The site on this DUF3293 domain-containing protein from Acetobacteraceae posed a problem of mixed chemistry. Exposed leucine, valine and phenylalanine side chains lay among arginines and open backbone groups, so a binder had to cover a greasy surface while accommodating a polar, positively charged border.

Target sequence: MNTVRPPSPAARSAYVRSLYRAPGLRVRIGRRPCGWPLPGRSIVLLSACNPAGVRLPDDVNAHRMGLLEDALRNVPHLLGEGRLGQWSEALFAAAMPLAPACRLARRFGQNAVVALRPGRAAFLVWLA

Starting minibinder, 87 residues: MKLTLDENIELLEKKGGVEIDVDEKTKEKYKKEFDNAKNEGIQLTVVHNLLLASAKKKFKKAEDAVDEASKGMNKFLDLYDELEAKQ

Predicted complex (target, then binder):
Amino acid sequence: MNTVRPPSPAARSAYVRSLYRAPGLRVRIGRRPCGWPLPGRSIVLLSACNPAGVRLPDDVNAHRMGLLEDALRNVPHLLGEGRLGQWSEALFAAAMPLAPACRLARRFGQNAVVALRPGRAAFLVWLA
Amino acid sequence: MKLTLDENIELLEKKGGVEIDVDEKTKEKYKKEFDNAKNEGIQLTVVHNLLLASAKKKFKKAEDAVDEASKGMNKFLDLYDELEAKQ
Repeated sequence: MNTVRPPSPAARSAYVRSLYRAPGLRVRIGRRPCGWPLPGRSIVLLSACNPAGVRLPDDVNAHRMGLLEDALRNVPHLLGEGRLGQWSEALFAAAMPLAPACRLARRFGQNAVVALRPGRAAFLVWLA
Repeated sequence: MKLTLDENIELLEKKGGVEIDVDEKTKEKYKKEFDNAKNEGIQLTVVHNLLLASAKKKFKKAEDAVDEASKGMNKFLDLYDELEAKQ
């Protein structure tokens, strides 16, 4: 029987403690973003990887990220990552409003996105 | 943040046109989380959580509740940015 582990309290803590980055952008929850490499006043960090926090094979995650990038084809975006220690997960920094970003992230089974505004502490938005 | 959660709710309702409907127990929970938050990012997350709790009373589908809460959060961020710019 295959065991698939749901997100844990430790996984939730990992979102808060992670470093999020993309070219020209470094982000930690609770701190103002360093850099602003995309147009507009709203950047959202979102991923298609590991829906509901369930680890998937790298090639499946790569395919899922390709689908997300297609959905962002008319949205300025940059490829980046969230990192905590040895763990990393690909994400996009996307110049788009929070509401459509949340809808898109939910379509890919994500539990959270990171919301950014110029001069404001980065914050988590839980989607469940 | 300079405003308390109650003051932020009032800002949202009066200037943002966002109706916030949560039971007293839920409201007290978020007030405690807001007051105990170590940084503004956690406070902002609490505001979004309050909006989501309210939206879940209005909408059966989770995606509709999340969409409503996200729109309210956009309005809040705009109002909050405007308030801080005056100071």

All structures and binding outcomes here were computer predictions rather than measurements. The binder met the target mainly through its third and fourth helices. Each mutant was made from, and compared with, the best design up to that point, called the parent sequence.

## Mutant 1: S70A

S70, on binder helix 4, rested against target L98 and A99. With S70A, the binder was predicted to bind more readily, and the replacement was kept. Alanine held the same neighbors, probably suiting these nonpolar residues because it spared the cost of burying a hydroxyl.

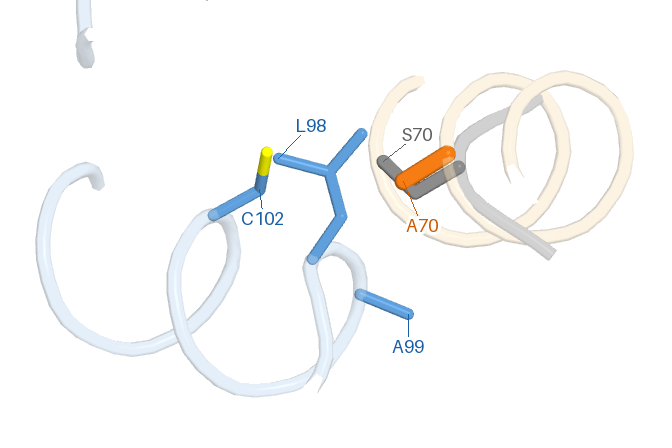
S70A, with the old side chain in gray, the new one in orange, and target L98, A99 and C102 in blue. Only one of the repeated predictions is pictured each time, with dashes for its possible hydrogen bonds; the text goes by what most predictions agree on, which may be fewer bonds.

## Mutant 2: D78E and D81R

On helix 4, D78 formed a salt bridge with target R117, and D81 with R41, R117 and R120. The replacements were predicted to be strongly affinity-reducing. No reliable bound arrangement emerged. Repulsion between the new arginine and the target's arginines was a plausible cause, although D78E may have contributed.

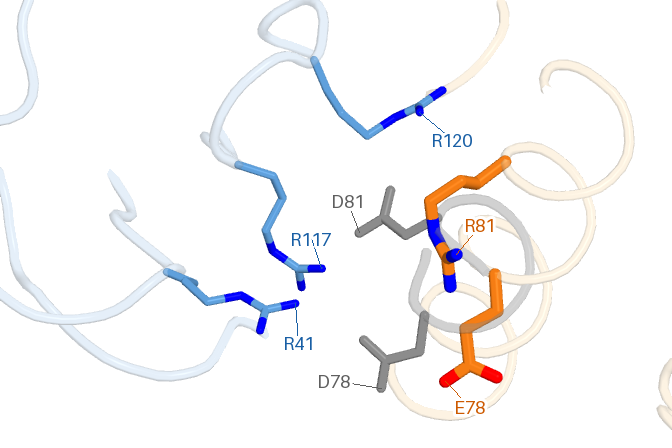
D81R and D78E beside target R41, R117 and R120.

## Mutant 3: A62P

A62, on helix 4, only grazed target R106. In the prediction, A62P roughly matched the parent sequence and was not adopted. Proline made the same faint contact, suggesting that this spot tolerated its rigid ring.

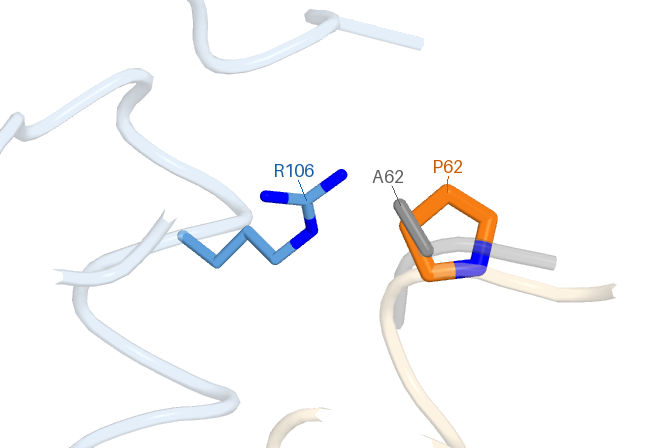
A62P near target R106.

## Mutant 4: N74E and D81M

On helix 4, N74 lightly touched target L98, A99 and R117, while D81 bridged the arginines. With both replaced, the binder was expected to bind more readily and became the parent sequence. E74 lay against target L98 and A99 and hydrogen-bonded to their backbone. M81 leaned on target R120, which binder Y80 released. Backbone bonding and nonpolar packing apparently outweighed the lost salt bridges, though neither replacement was tested alone.

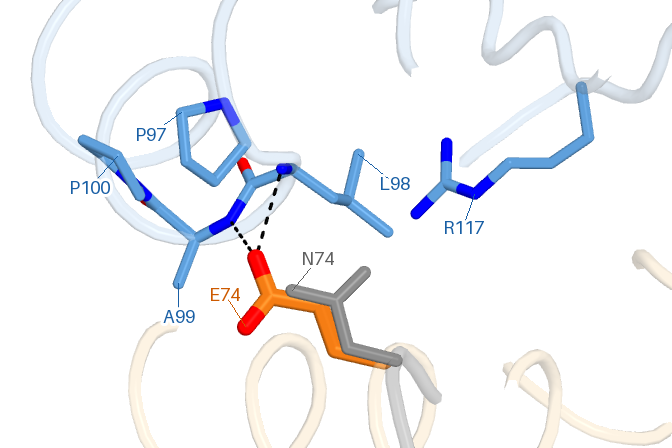
N74E with target P97, L98, A99, P100 and R117.

## Mutant 5: G41I

G41, on helix 3, skimmed target G30, A121, A122 and F123. G41I was computed to be severely affinity-reducing. The binder found no convincing placement, perhaps because a side chain branching so near the backbone obstructed the helix's close approach.

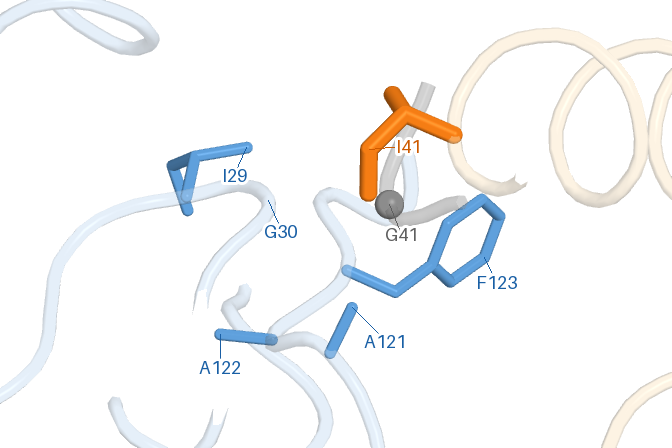
G41I among target I29, G30, A121, A122 and F123.

## Mutant 6: E63D and A70L

On helix 4, E63 brushed target R103 and R106, and A70 nestled against target A99 and C102. The mutant was predicted to underperform the parent sequence badly. No dependable complex formed in the model. Leucine may have overfilled the space available to alanine, but its effect was not separated from E63D.

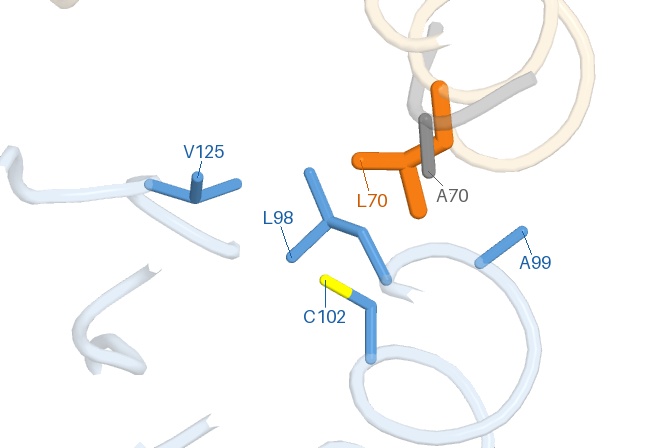
A70L with target L98, A99, C102 and V125.

## Mutant 7: L44V

L44, on helix 3, lay against target F123. After L44V, the binder was predicted to bind far less readily. Valine still reached F123, while binder H48 gained contact with target W126 and binder E40 lost its packing against target A121. The shorter side chain, also a poorer helix former, probably covered the aromatic ring less well.

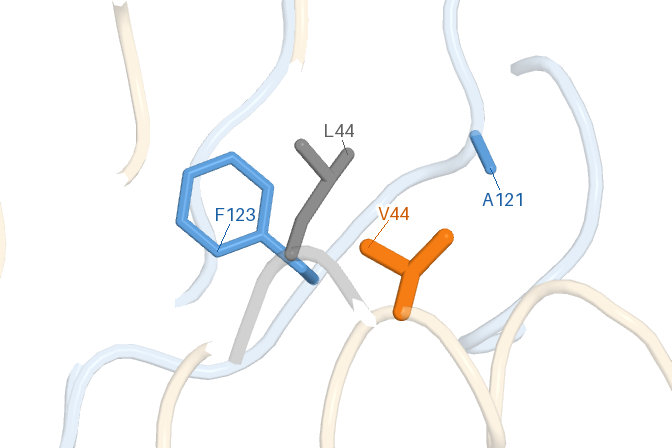
L44V beside target A121 and F123.

## Mutant 8: E63Y and K71L

E63 had only glancing contact with target R103 and R106, as did K71, also on helix 4, with target A99. The pair was modelled as affinity-reducing. Both new side chains nevertheless settled against those partners, and binder Y80 and E84 reached target R120. The added contacts did not explain the decline; losing an acid near arginines might have mattered.

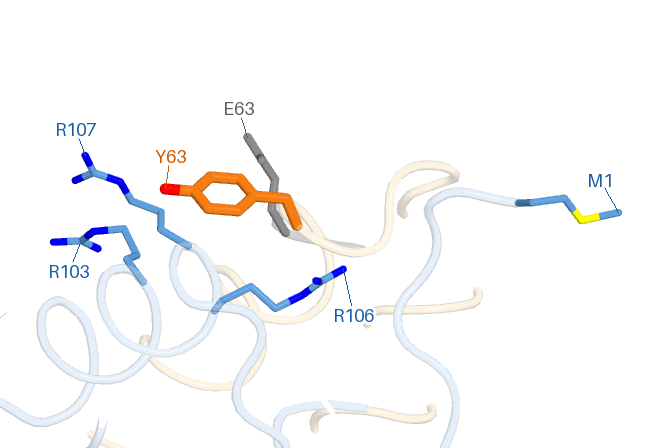
E63Y with target M1, R103, R106 and R107.

## Mutant 9: K56I

K56, on helix 3, just reached target A128 in the parent sequence. K56I fell far behind that design in predicted binding. Isoleucine made no lasting target contact, and binder T45 lost its packing against target L124. Lysine may have offered a useful charge near the target's C-terminus, although so faint a contact hardly accounted for the size of the drop.

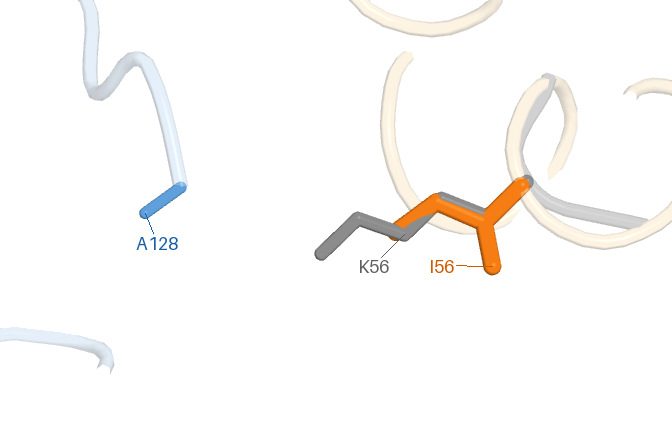
K56I near target A128.

## Mutant 10: A62P and M73L

A62 grazed target R106, while M73, further along helix 4, spanned target L98 and F123. This binder was expected to bind much less readily. L73 touched target V125 instead, and P62 had no steady partner. Binder E74 gained target P97, but T45 lost its packing against target L124. Since A62P alone had been neutral earlier, the loss of methionine's flexible reach was the likelier cause.

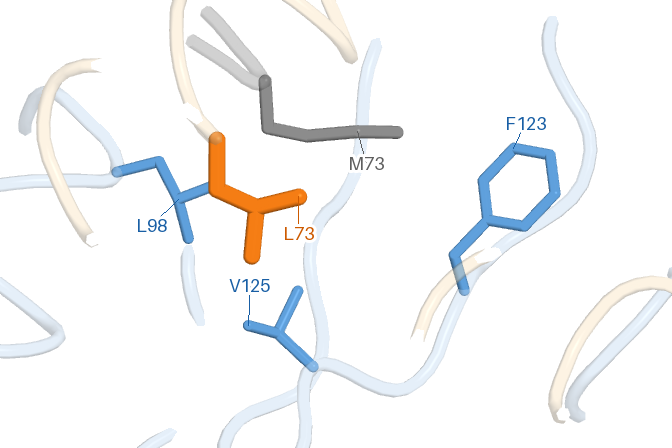
M73L with target L98, F123 and V125.

## Mutant 11: L44F and A62P

L44 contacted target F123, and A62 lay just within reach of target R106. Together the replacements were predicted to be affinity-enhancing, and both were carried forward. F44 sat against F123, P62 remained marginal, and binder E40 gained a hydrogen bond to the backbone of target A121. The earlier neutrality of A62P pointed toward phenylalanine, whose broad ring probably complemented the target's own.

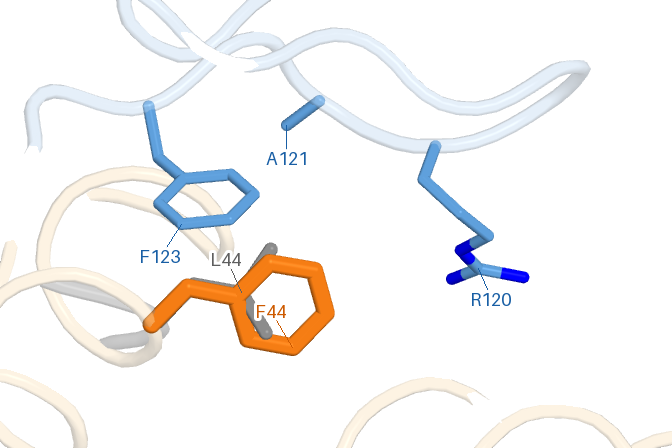
L44F beside target R120, A121 and F123.

## Mutant 12: E40D

E40, on helix 3, formed a salt bridge with target R120, and both touched target A121 and bonded to its backbone. E40D was computed to underperform the new parent sequence. Aspartate kept only the salt bridge; elsewhere, binder E74 gained target P97 and A70 lost target L98. With charge unchanged, the side chain seemed simply too short to serve both partners.

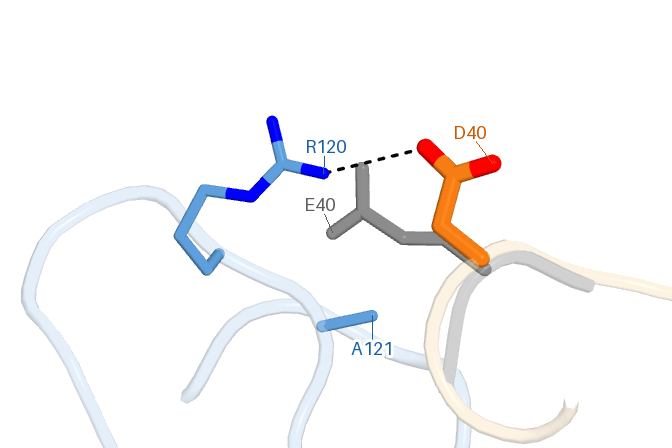
E40D with target R120 and A121.

## Mutant 13: G41Q and E84K

G41 skimmed target G30 and A121 through F123, while E84, on helix 4, paired with target R120. The mutant was predicted to bind far less readily. Q41 pressed against target I29, G30 and F123, and K84 put positive charge against R120. Despite gains elsewhere, including a salt bridge from binder D78 to target R117, binder N39 lost target G30, T45 its bond to target L124, and A70 target L98. Crowding and repulsion could both have contributed.

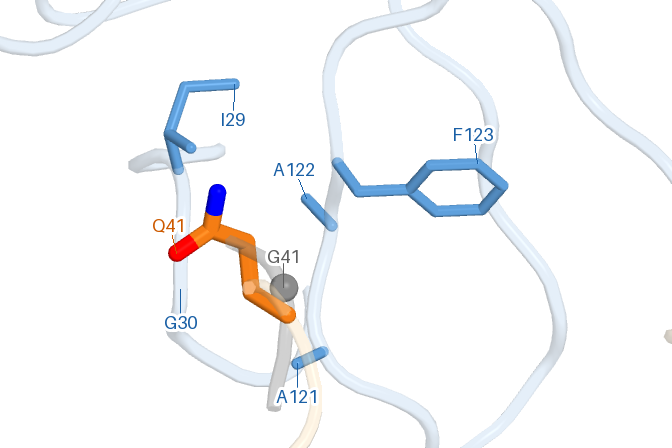
G41Q among target I29, G30, A121, A122 and F123.

## Mutant 14: T45K and D67A

T45, on helix 3, touched target L124 and hydrogen-bonded to its backbone; D67, on helix 4, formed a salt bridge with target R103. The replacements were sharply affinity-reducing in the prediction. No trustworthy binding geometry remained. Each helix had presumably lost a polar anchor, but their shares of the damage were unknown.

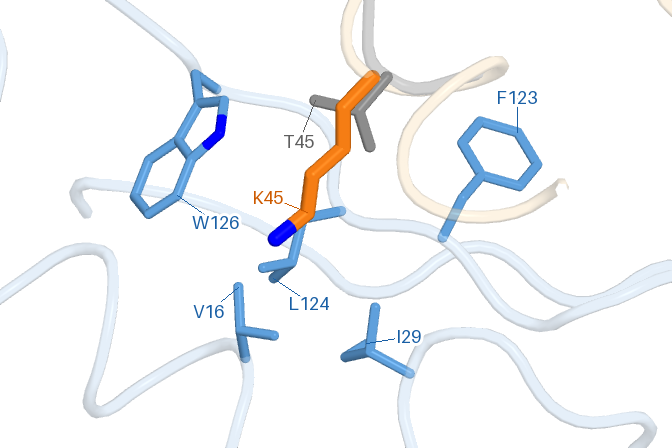
T45K laid onto the parent's pose, with target V16, I29, F123, L124 and W126.

## Mutant 15: E63Q and E74W

E63 brushed target R106, and E74 bonded to the backbone of target L98 and A99. In predicted binding, the mutant trailed the parent sequence by a wide margin. Its placement on the target was uncertain. Bulky tryptophan probably could not substitute for a hydrogen-bond acceptor, and both replacements removed negative charge facing a positive site.

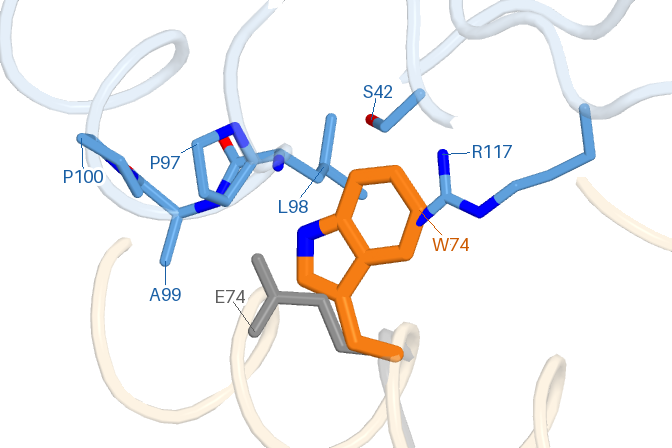
E74W laid onto the parent's pose, near target P97, L98, A99 and R117.

## Mutant 16: E40D and H48V

On helix 3, E40 engaged target R120 and A121, and H48 rested on target V125. This binder was expected to bind much less readily. D40 lost the salt bridge and scarcely reached A121, while V48 still met V125. The decline exceeded that of E40D alone, suggesting that valine added a penalty.

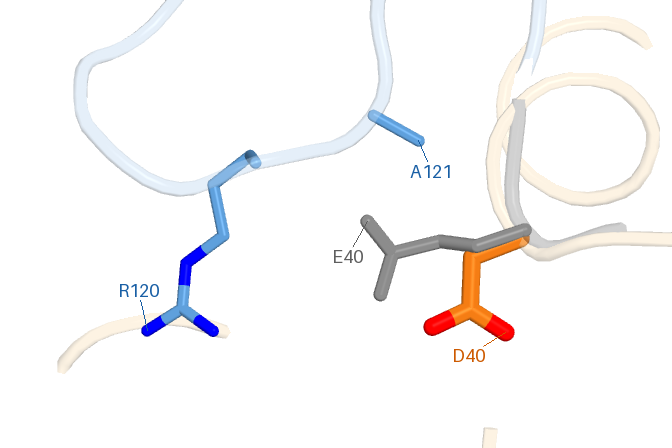
E40D in this double mutant, beside target R120 and A121.

## Mutant 17: E74I and Y80W

E74 held the backbone of target L98 and A99, while Y80, also on helix 4, lightly touched target R120. The pair was computed to be strongly affinity-reducing. I74 retained contact with L98 without the hydrogen bonds, W80 remained peripheral, and binder A70 lost target C102. Nonpolar contact apparently could not replace backbone bonding, though Y80W might have shared the blame.

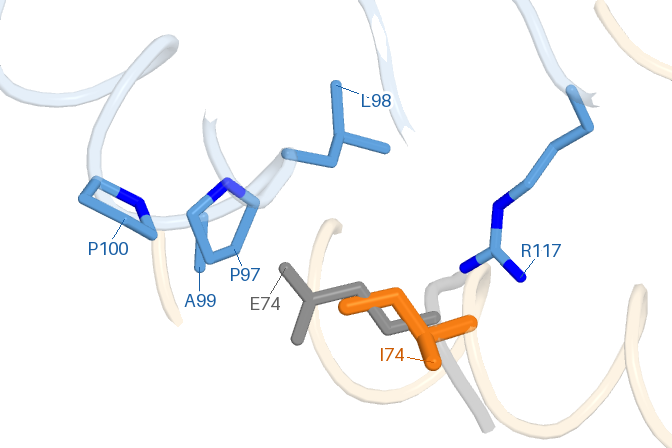
E74I with target P97, L98, A99, P100 and R117.

## Mutant 18: D67K and E74M

D67 paired with target R103, and E74 with the backbone of target L98 and A99. The mutant was predicted to fall well short of the parent sequence, a large loss. The modelled binder had no well-defined position. Lysine probably repelled R103, while methionine lacked the carboxylate that had held the backbone.

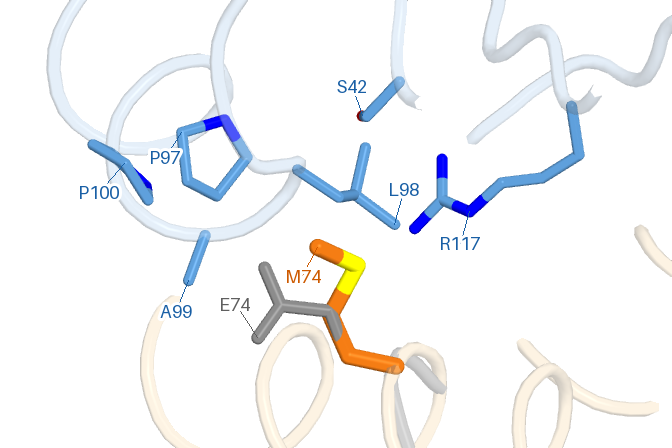
E74M laid onto the parent's pose, near target P97, L98, A99 and R117.

## Mutant 19: G41Y and L52F

On helix 3, G41 skimmed target G30 and A121 through F123, and L52 grazed target W126 and A128. With both replaced, the binder was predicted to bind less readily. Y41 lay against target I29, G30 and F123, F52 against target L127 and A128, and binder V66 gained target C102. These gains did not explain the loss. It was milder than with G41I, so size alone seemed not to govern position 41.

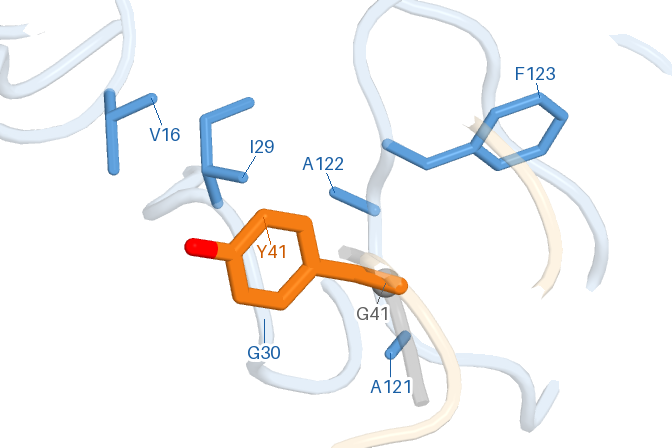
G41Y among target V16, I29, G30, A121, A122 and F123.

## The design and its target

The best design carried L44F, A62P, S70A, N74E and D81M. It was predicted to bind far better than the starting design, with a confidently modelled interface.

Final sequence: MKLTLDENIELLEKKGGVEIDVDEKTKEKYKKEFDNAKNEGIQFTVVHNLLLASAKKKFKKPEDAVDEAAKGMEKFLDLYMELEAKQ

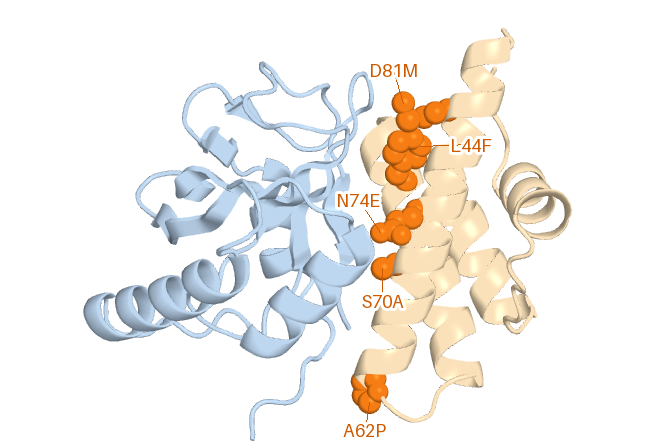
The final complex, with the target pale blue, the binder pale orange, and side chains that differ from the start as orange spheres.

The predictions favored a closely fitted nonpolar center: aromatic F44 against target F123, flexible M73 across target L98 and F123, and small A70 beside target L98, A99 and C102. Binder H48, V66 and L77 extended this surface.

Around it, they favored polar groups that reached the target's backbone: E40 to A121, T45 to L124, and E74 to L98 and A99. Acids at binder positions 40, 67 and 84 paired with target arginines, although position 81 could carry methionine alongside E74. Glycine at 41 and lysine at 56 were best left in place.

The changes to avoid, by these predictions, were shortening residues 40 or 44 and, on the less direct evidence of double mutants, enlarging residue 70, giving up the acid at 74, or facing the arginines with positive charge. Additional contacts alone did not ensure better predicted binding.